# Minibinder edits against a SnoaL-like enzyme from Nannocystis

The target was a Nannocystis protein, or possibly one domain of it, predicted to be a SnoaL-like enzyme that catalyzes aldol condensation. The site was a face of β-strands and adjoining loops, which a 92-residue minibinder met with its first and third helices.

Target sequence: MTGSERNKAVVRALQEAINRRDFPAVETLLAPSFVQHDPTDNRAAVTRAGFMSRLRFDAEQNPAAQEHVDFLVAEEDFVAVLLHHVGNRPDSSPSGTTDSHVQIFRVTGGRLAEVWGRRGVYCRHS

Starting binder: MEEEIDEEVEEELERMRRVLRKMRRAMRRGRASDETLESIEEDLAEMKKSIEKLKELAEKSEESELLKELILFLEELSMVAEEIFERFKERR

Predicted starting complex, target first:
């Protein structure tokens, strides 16, 4: 298995664990120094603990929600993923694209070190 | 028409890989030359032009849902990559 394939597998494992609400498994996939870059504030980063709080809160608010991996692209230790939402939702935007979003992860040592994204389940709640 | 759009999407995916590669190598060094920064900016600008053309072509030709999804992927991916790039420039 190539390094790129291994990094993609980490991202798939993360999303599978989130879908199962297996938060201990999610925590094992995050590097101790993990940060989520806040798309609304370039100077602020969400800590590993803050990211976990966002995931737990979203799972409580949306118990039926699932997100599927549609596409993955890996280069060096970056993995870009297109995710689409499945579950009960309000009507989508006029473009019909509100159920999909992209996240870019940096993977180091088999664990997620950083994530960037613009929307999706990772939005600010806590 | 669909074959032309497929080829352009594949070219832009390869361009995105190149952007990610350049950024990661700069991050490992902790800095980037002006030449490297300019190279990344050129790639991102070219992607934006190509994506706009792809969106226009897809609207006119009523392309498949898969192809529309790939164009969406490229557009969102380029936006997130640009955010990474801007943050990296602030740190150098």
């Amino acid at each position: 298995m190539t390094g790129s394939e291994r990094n993609k597998a980490v991202v798939r494992a993360l999303q599978e664990a989130i879908n199962r609400r297996d938060f201990p498994a999610v925590e094992t996939l995050l590097a101790p120094s993990f940060v989520q870059h806040d798309p609304t504030d370039n100077r602020a980063a969400v800590t590993r603990a803050g990211f976990m709080s966002r995931l737990r809160f979203d799972a409580e608010q949306n118990p039926a929600a699932q997100e599927h991996v549609d596409f993955l692209v890996a280069e060096e230790d970056f993995v870009a993923v297109l995710l689409h939402h499945v579950g009960n939702r309000p009507d989508s935007s006029p473009s019909g694209t509100t159920d999909s979003h992209v996240q870019i992860f940096r993977v180091t040592g088999g664990r997620l070190a950083e994530v960037w994204g613009r929307r999706g389940v990772y939005c600010r709640h806590s | 028409m669909e074959e032309e759009i497929d080829e352009e999407v594949e070219e832009e995916l390869e361009r995105m890989r190149r952007v990610l590669r350049k950024m990661r190598r700069a991050m490992r060094r902790g800095r980037a030359s002006d030449e490297t920064l300019e190279s990344i900016e050129e790639d991102l600008a070219e992607m934006k032009k190509s994506i706009e053309k792809l969106k226009e072509l897809a609207e006119k030709s009523e392309e498949s849902e898969l192809l529309k999804e790939l164009i969406l992927f490229l557009e969102e991916l380029s936006m997130v990559a640009e955010e990474i790039f801007e943050r990296f420039k602030e740190r150098r």

All structures and outcomes here were computed rather than measured. Each candidate was made from the baseline, the best design up to that point, and compared with it. Edits always refer to binder residues.

## L66R and E69K

With L66R and E69K, the binder was predicted to grip the target better. On helix 3, binder E69 had put a negative charge beside target D70. K69 formed a salt bridge there and still lay against target F71, while R66 kept little of the leucine's contact with that ring. Turning repulsion into attraction probably drove the gain, though the edits were not separated. Both entered the baseline.

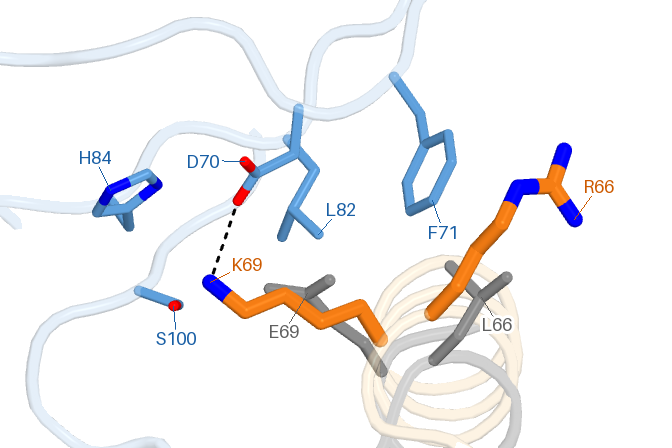
E69K and L66R near target D70, F71 and L82, with old side chains gray, new ones orange and target residues blue. Throughout, dashed lines are the polar contacts of just the one model drawn; a bond that most other predictions lack is treated as absent in the text.

## L70V and F73L

Carrying L70V and F73L, the binder was expected to bind far worse than the baseline. On helix 3, the shorter V70 no longer reached target F71. L73 kept target F71, L82 and V102 but lost V73, A80 and V81. The smaller side chains probably underfilled this hydrophobic patch, and both were dropped.

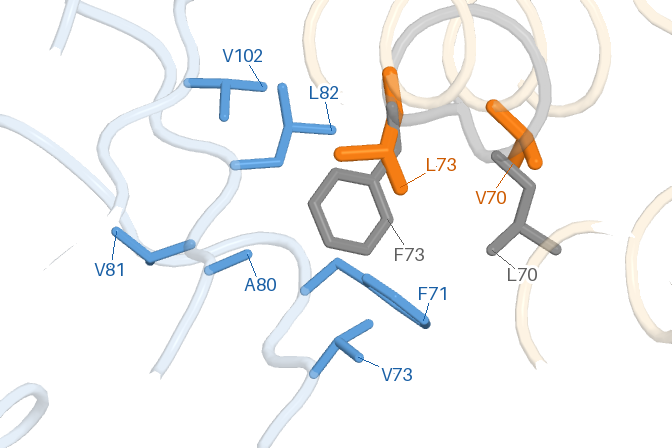
F73L and L70V near target F71, V73, A80 and L82.

## R24I, M27L, L72E and A81E

When R24I, M27L, L72E and A81E were modeled, the complex was strongly destabilized. On helix 1, I24 gave up the arginine's salt bridge with target D77, and L27 kept target F78 but lost W116. The new glutamates only grazed the target. The helix 1 losses were a plausible cause, and the baseline stood.

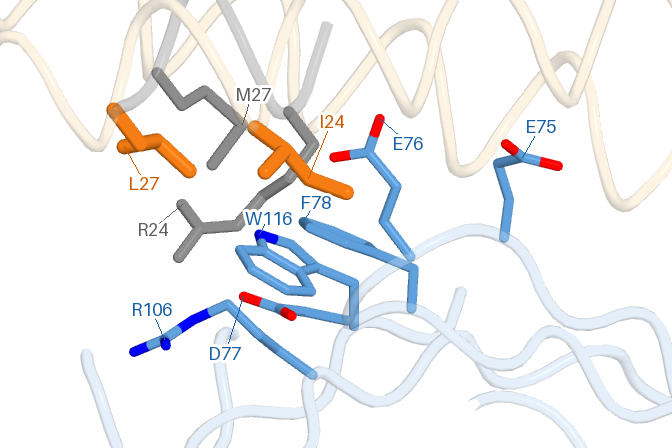
R24I and M27L near target D77, F78 and W116.

## E76V and R91I

Per the model, E76V with R91I probably impaired recognition of the target. Binder V76 still touched target V102 and reached R118, but the salt bridge with R119 was gone. Position 91 had no lasting contact either way. Valine may have offered too little in exchange for the charge pair. Neither edit was kept.

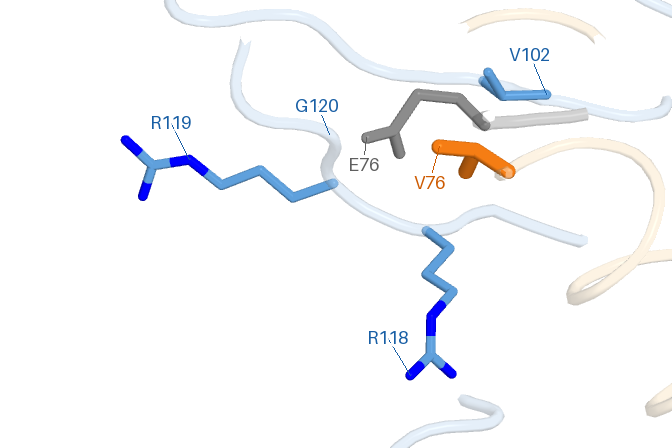
E76V near target V102, R118 and R119.

## R17A, L77I, M79I and I84M

Under R17A, L77I, M79I and I84M, the predicted interface became neither stronger nor weaker. Binder A17 lost target V73 and I77 lost target I104, while I79 stayed against target R118 and M84 added target F78. These small shifts may have balanced out, and the baseline was retained.

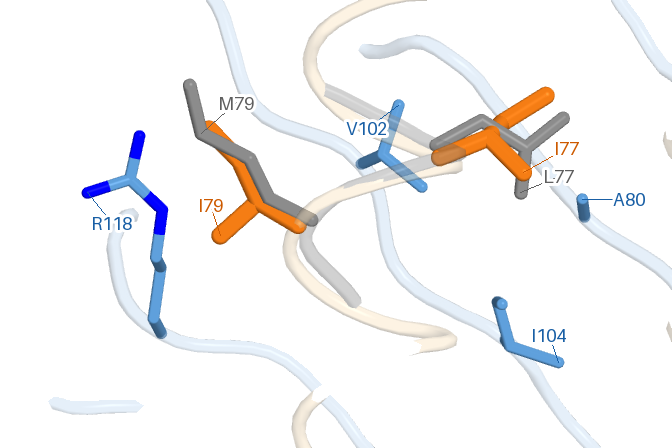
L77I and M79I near target A80, V102, I104 and R118.

## R17N and K69E

With R17N and K69E, the predicted grip was far worse, and the model could not place the binder reliably. Binder R17 had rested against target V73 and E75, and K69E restored a negative charge at the position facing target D70. The starting binder had docked with E69, so that charge alone probably did not explain the result. Both edits were discarded.

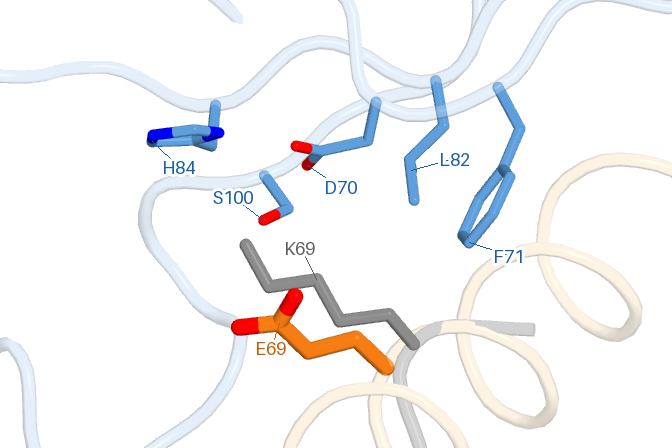
K69E overlaid on the baseline pose, near target D70 and F71.

## K69G and F73Y

Carrying K69G and F73Y, the binder was predicted to bind worse. Glycine removed the salt bridge with target D70, and binder Y73 retained only target L82 from the phenylalanine's broad patch. Its hydroxyl may have been unwelcome on that nonpolar surface. The baseline did not change.

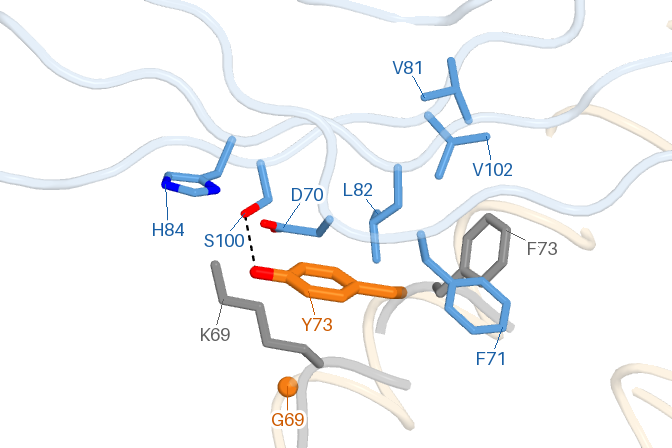
F73Y and K69G near target D70, F71, L82 and V102.

## R17Y and L20V

When R17Y and L20V were modeled, the complex was greatly destabilized, with no dependable binding pose. On helix 1, R17 had touched target V73 and E75, and L20 had touched target E75 and F78. A bulky ring beside a shortened side chain may have spoiled the fit. Neither was adopted.

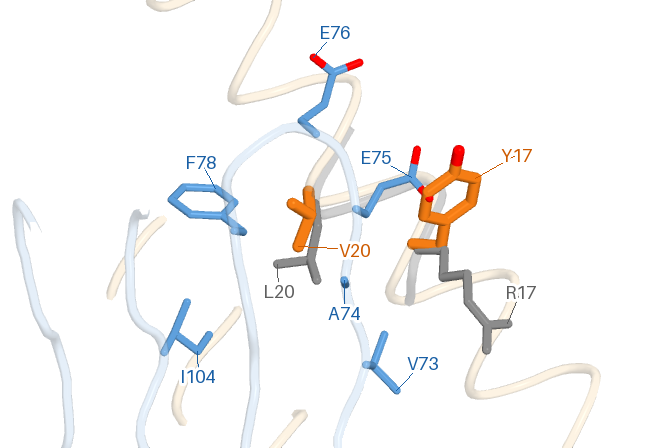
R17Y and L20V overlaid on the baseline pose, near target V73, E75 and F78.

## E62P, F85Y, E90A and R91L

Per the model, E62P, F85Y, E90A and R91L together probably impaired recognition severely. Of these binder residues, only E90 had held a steady contact, a hydrogen bond to target N42 that alanine could not make. Binder R25 also lost its salt bridge with target E76. These losses did not clearly explain so large a drop. The set was rejected.

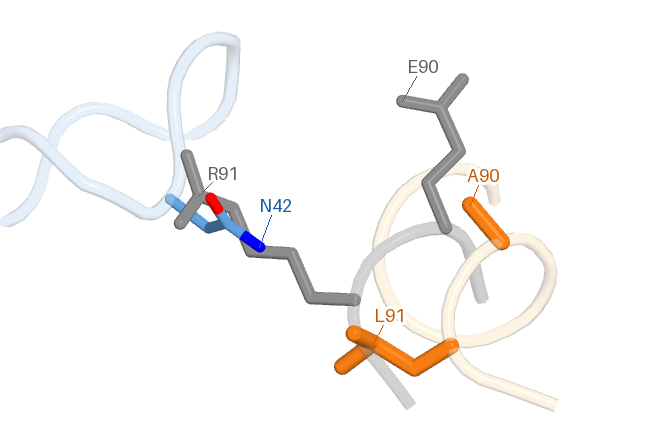
E90A and R91L near target N42, with the old binder overlaid on the new pose.

## L20I, R21G, R28N and L72G

Under L20I, R21G, R28N and L72G, the predicted interface became far weaker, and the binder's placement was uncertain. Binder R21 had paired with target E75, and R28 with target E76 and D77. Removing those charges, reshaping L20 and putting glycines into two helices could each have contributed. The baseline remained.

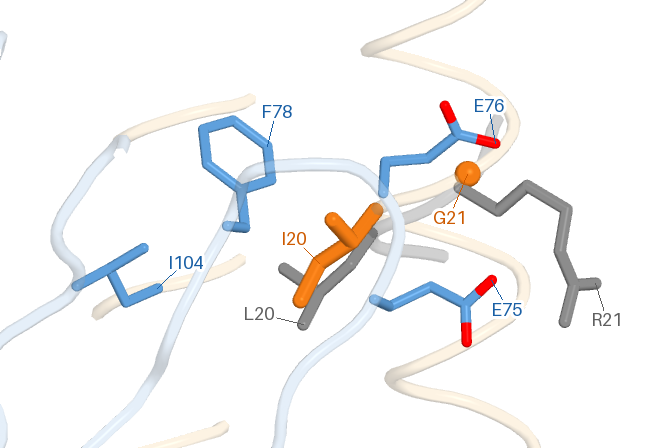
L20I and R21G overlaid on the baseline pose, near target E75, E76 and F78.

## E12N and K69A

With E12N and K69A, the binder was expected to grip the target worse. Position 12 made no stable contact before or after. Binder A69 lost the salt bridge with target D70 and merely brushed F71 and L82. This was the clearest evidence for the lysine's value, and K69 stayed, as did E12.

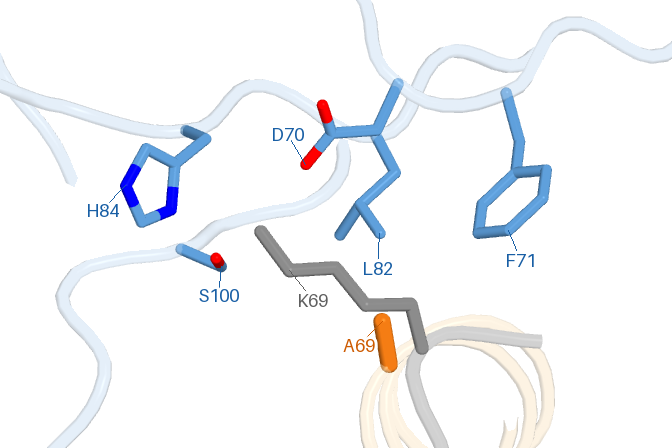
K69A near target D70, F71 and L82.

## E76L, M79E, E83D and R87M

Carrying E76L, M79E, E83D and R87M, the binder was predicted to bind better than the baseline. Binder L76 traded the salt bridge with target R119 for contact along S100, H101 and V102, a stretch the earlier valine had not covered. Binder E79 and D83 both formed salt bridges with target R118, and E79 added a backbone hydrogen bond. M87 gave up a hydrogen bond to target D38 but settled against H37 and W116.

Helix 3 now offered acids to the arginine and nonpolar side chains to the strands, which probably explained the gain. No single edit could be credited, and all four joined the baseline.

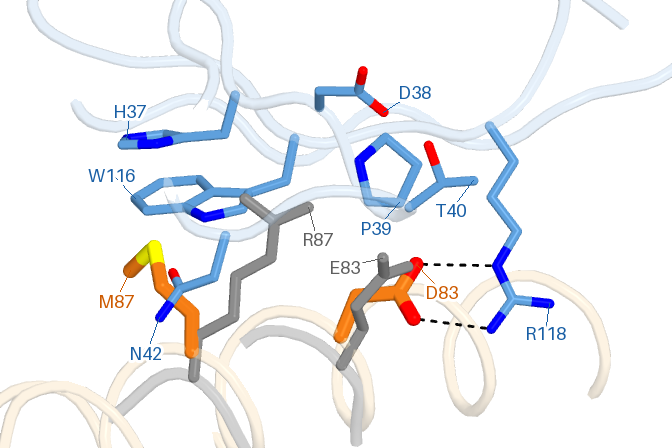
R87M and E83D near target H37, P39, W116 and R118.

## E10R and M16I

When E10R and M16I were modeled, the complex was sharply destabilized. Binder R10 stayed clear of the target and I16 gained contact with target V73. Further along helix 1, R21 lost touch with target E76 while R24 gained a salt bridge to it. The contacts did not account for the drop, and both edits were left out.

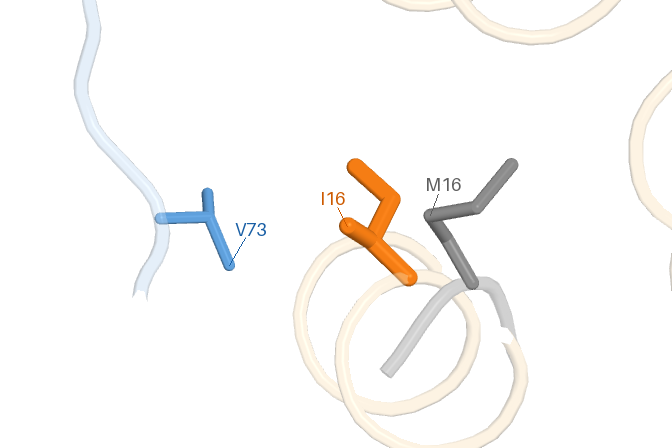
M16I near target V73.

## L20H, M27F, F73S and E90N

Per the model, L20H, M27F, F73S and E90N probably did great harm to recognition, leaving no trustworthy pose. Binder L20 and M27 had both leaned on target F78, F73 had covered the hydrophobic patch, and E90 had bonded to target N42. Polar replacements at 20 and 73 were likely culprits. None was carried forward.

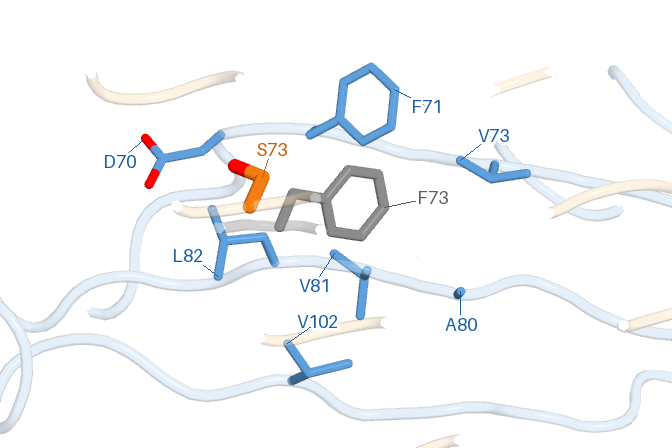
F73S near target F71, V73, L82 and V102.

## L13V, R25Q, E79Q and V80I

Under L13V, R25Q, E79Q and V80I, the predicted interface became much weaker. The glutamines removed salt bridges from binder position 25 to target E76 and from 79 to target R118. Binder I80 lost target V102 and G117, while position 13 remained marginal. Lost charge pairing and a poorer fit at 80 were both plausible causes. The baseline was kept.

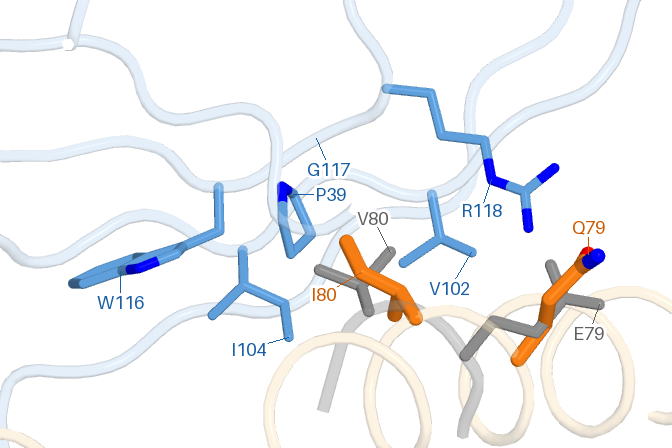
V80I and E79Q near target V102, I104, W116 and R118.

## S50A and E56V

With S50A and E56V, the predicted grip was about the same. Both positions sat on helix 2 and did not engage the target before or after, which was consistent with the lack of effect. The edits were not retained.

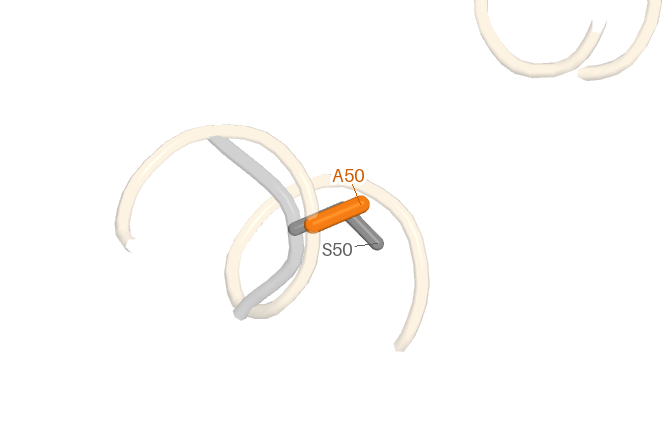
S50A, with no target residue close enough to be drawn.

## K69D, F73M, E79M and D83E

Carrying K69D, F73M, E79M and D83E, the binder was expected to bind far worse. Binder D69 lost target D70, and M73 held only target F71 and L82. Binder M79 lost its polar bonds to target R118, although E83 kept a salt bridge there. Weakening several anchors at once probably caused the drop, and the baseline stood.

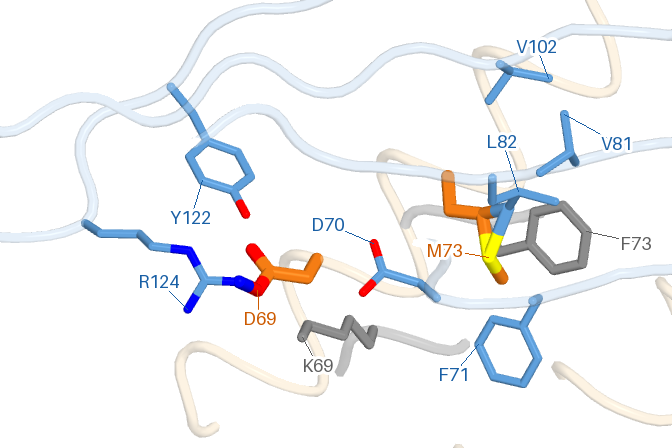
F73M and K69D near target D70, F71, L82 and V102.

## L70Y, L72I, M87L and R91H

When L70Y, L72I, M87L and R91H were modeled, the complex was destabilized. Binder Y70 still met target F71, and I72 reached target Y122. However, L87 exchanged target H37 and W116 for N42, and H91 lost the arginine's hydrogen bond to the N42 backbone. The end of helix 3 seemed less well secured, and the edits were dropped.

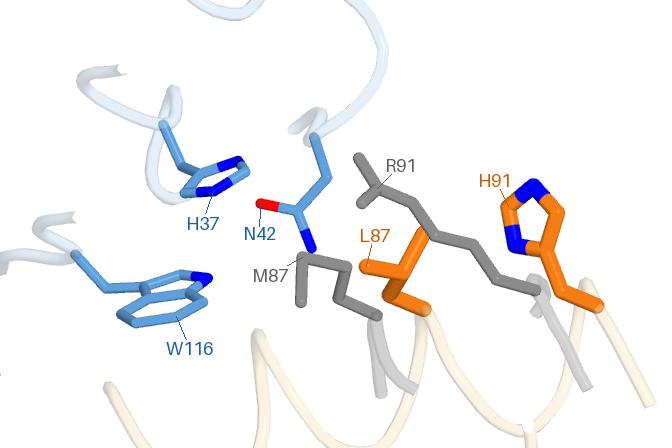
M87L and R91H near target H37, N42 and W116.

## S39G and L77F

Per the model, S39G with L77F probably left recognition intact. Position 39 on helix 2 made no lasting contact. Binder F77 kept target A80 and I104 but lost V102, suggesting that a larger nonpolar group fitted without benefit. The baseline was unchanged.

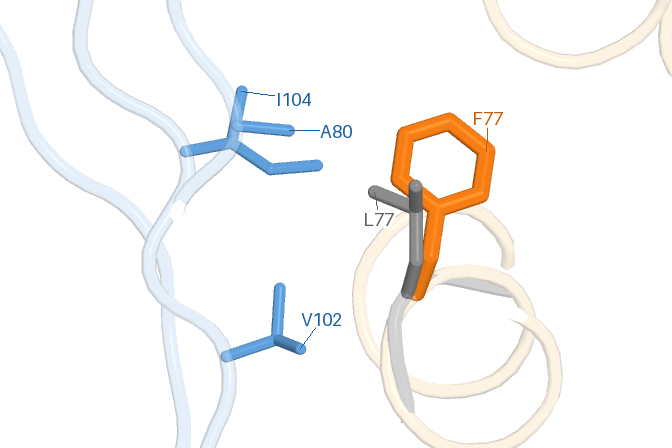
L77F near target A80, V102 and I104.

## Final design

The best design carried L66R, E69K, E76L, M79E, E83D and R87M. It was predicted to bind better than the starting binder, with a confidently modeled interface.

Final binder: MEEEIDEEVEEELERMRRVLRKMRRAMRRGRASDETLESIEEDLAEMKKSIEKLKELAEKSEESERLKKLILFLELLSEVAEDIFEMFKERR

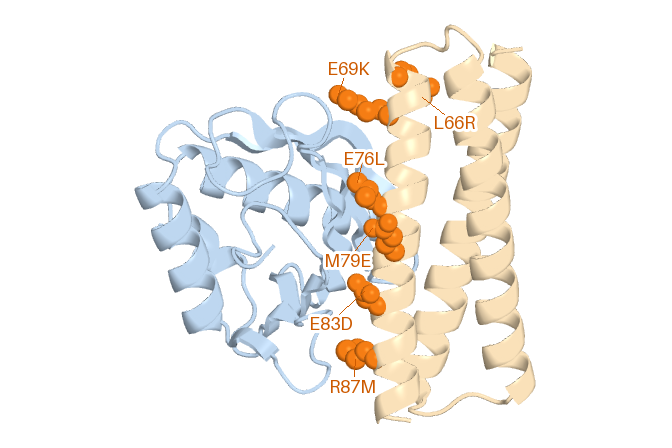
The final complex, with the target pale blue, the binder pale orange and side chains that differ from the start as orange spheres.

## What the target wanted

The predictions favored a nonpolar stripe on helix 3 with matched charges alongside it, though most evidence came from grouped edits. Binder F73 covered the patch around target F71, V73, L82 and V102, supported by L70. Binder L76, L77, V80, I84 and M87 continued the stripe toward target I104, W116 and H37. Positions 77 and 84 appeared to tolerate other hydrophobic residues.

The favored charges were lysine at binder position 69 for target D70, and acids at 79 and 83 for target R118. Binder E90 and R91 supplied hydrogen bonds to target N42. On helix 1, arginines at 21, 24, 25 and 28 matched the acidic target stretch E75, E76 and D77, while L20 and M27 covered target F78.

The predictions argued against replacing binder F73 with smaller or more polar residues, removing the charge of K69 or placing an acid there, and stripping the arginines that faced the acidic stretch. Every candidate that replaced binder L20 also fared far worse, though always alongside other edits.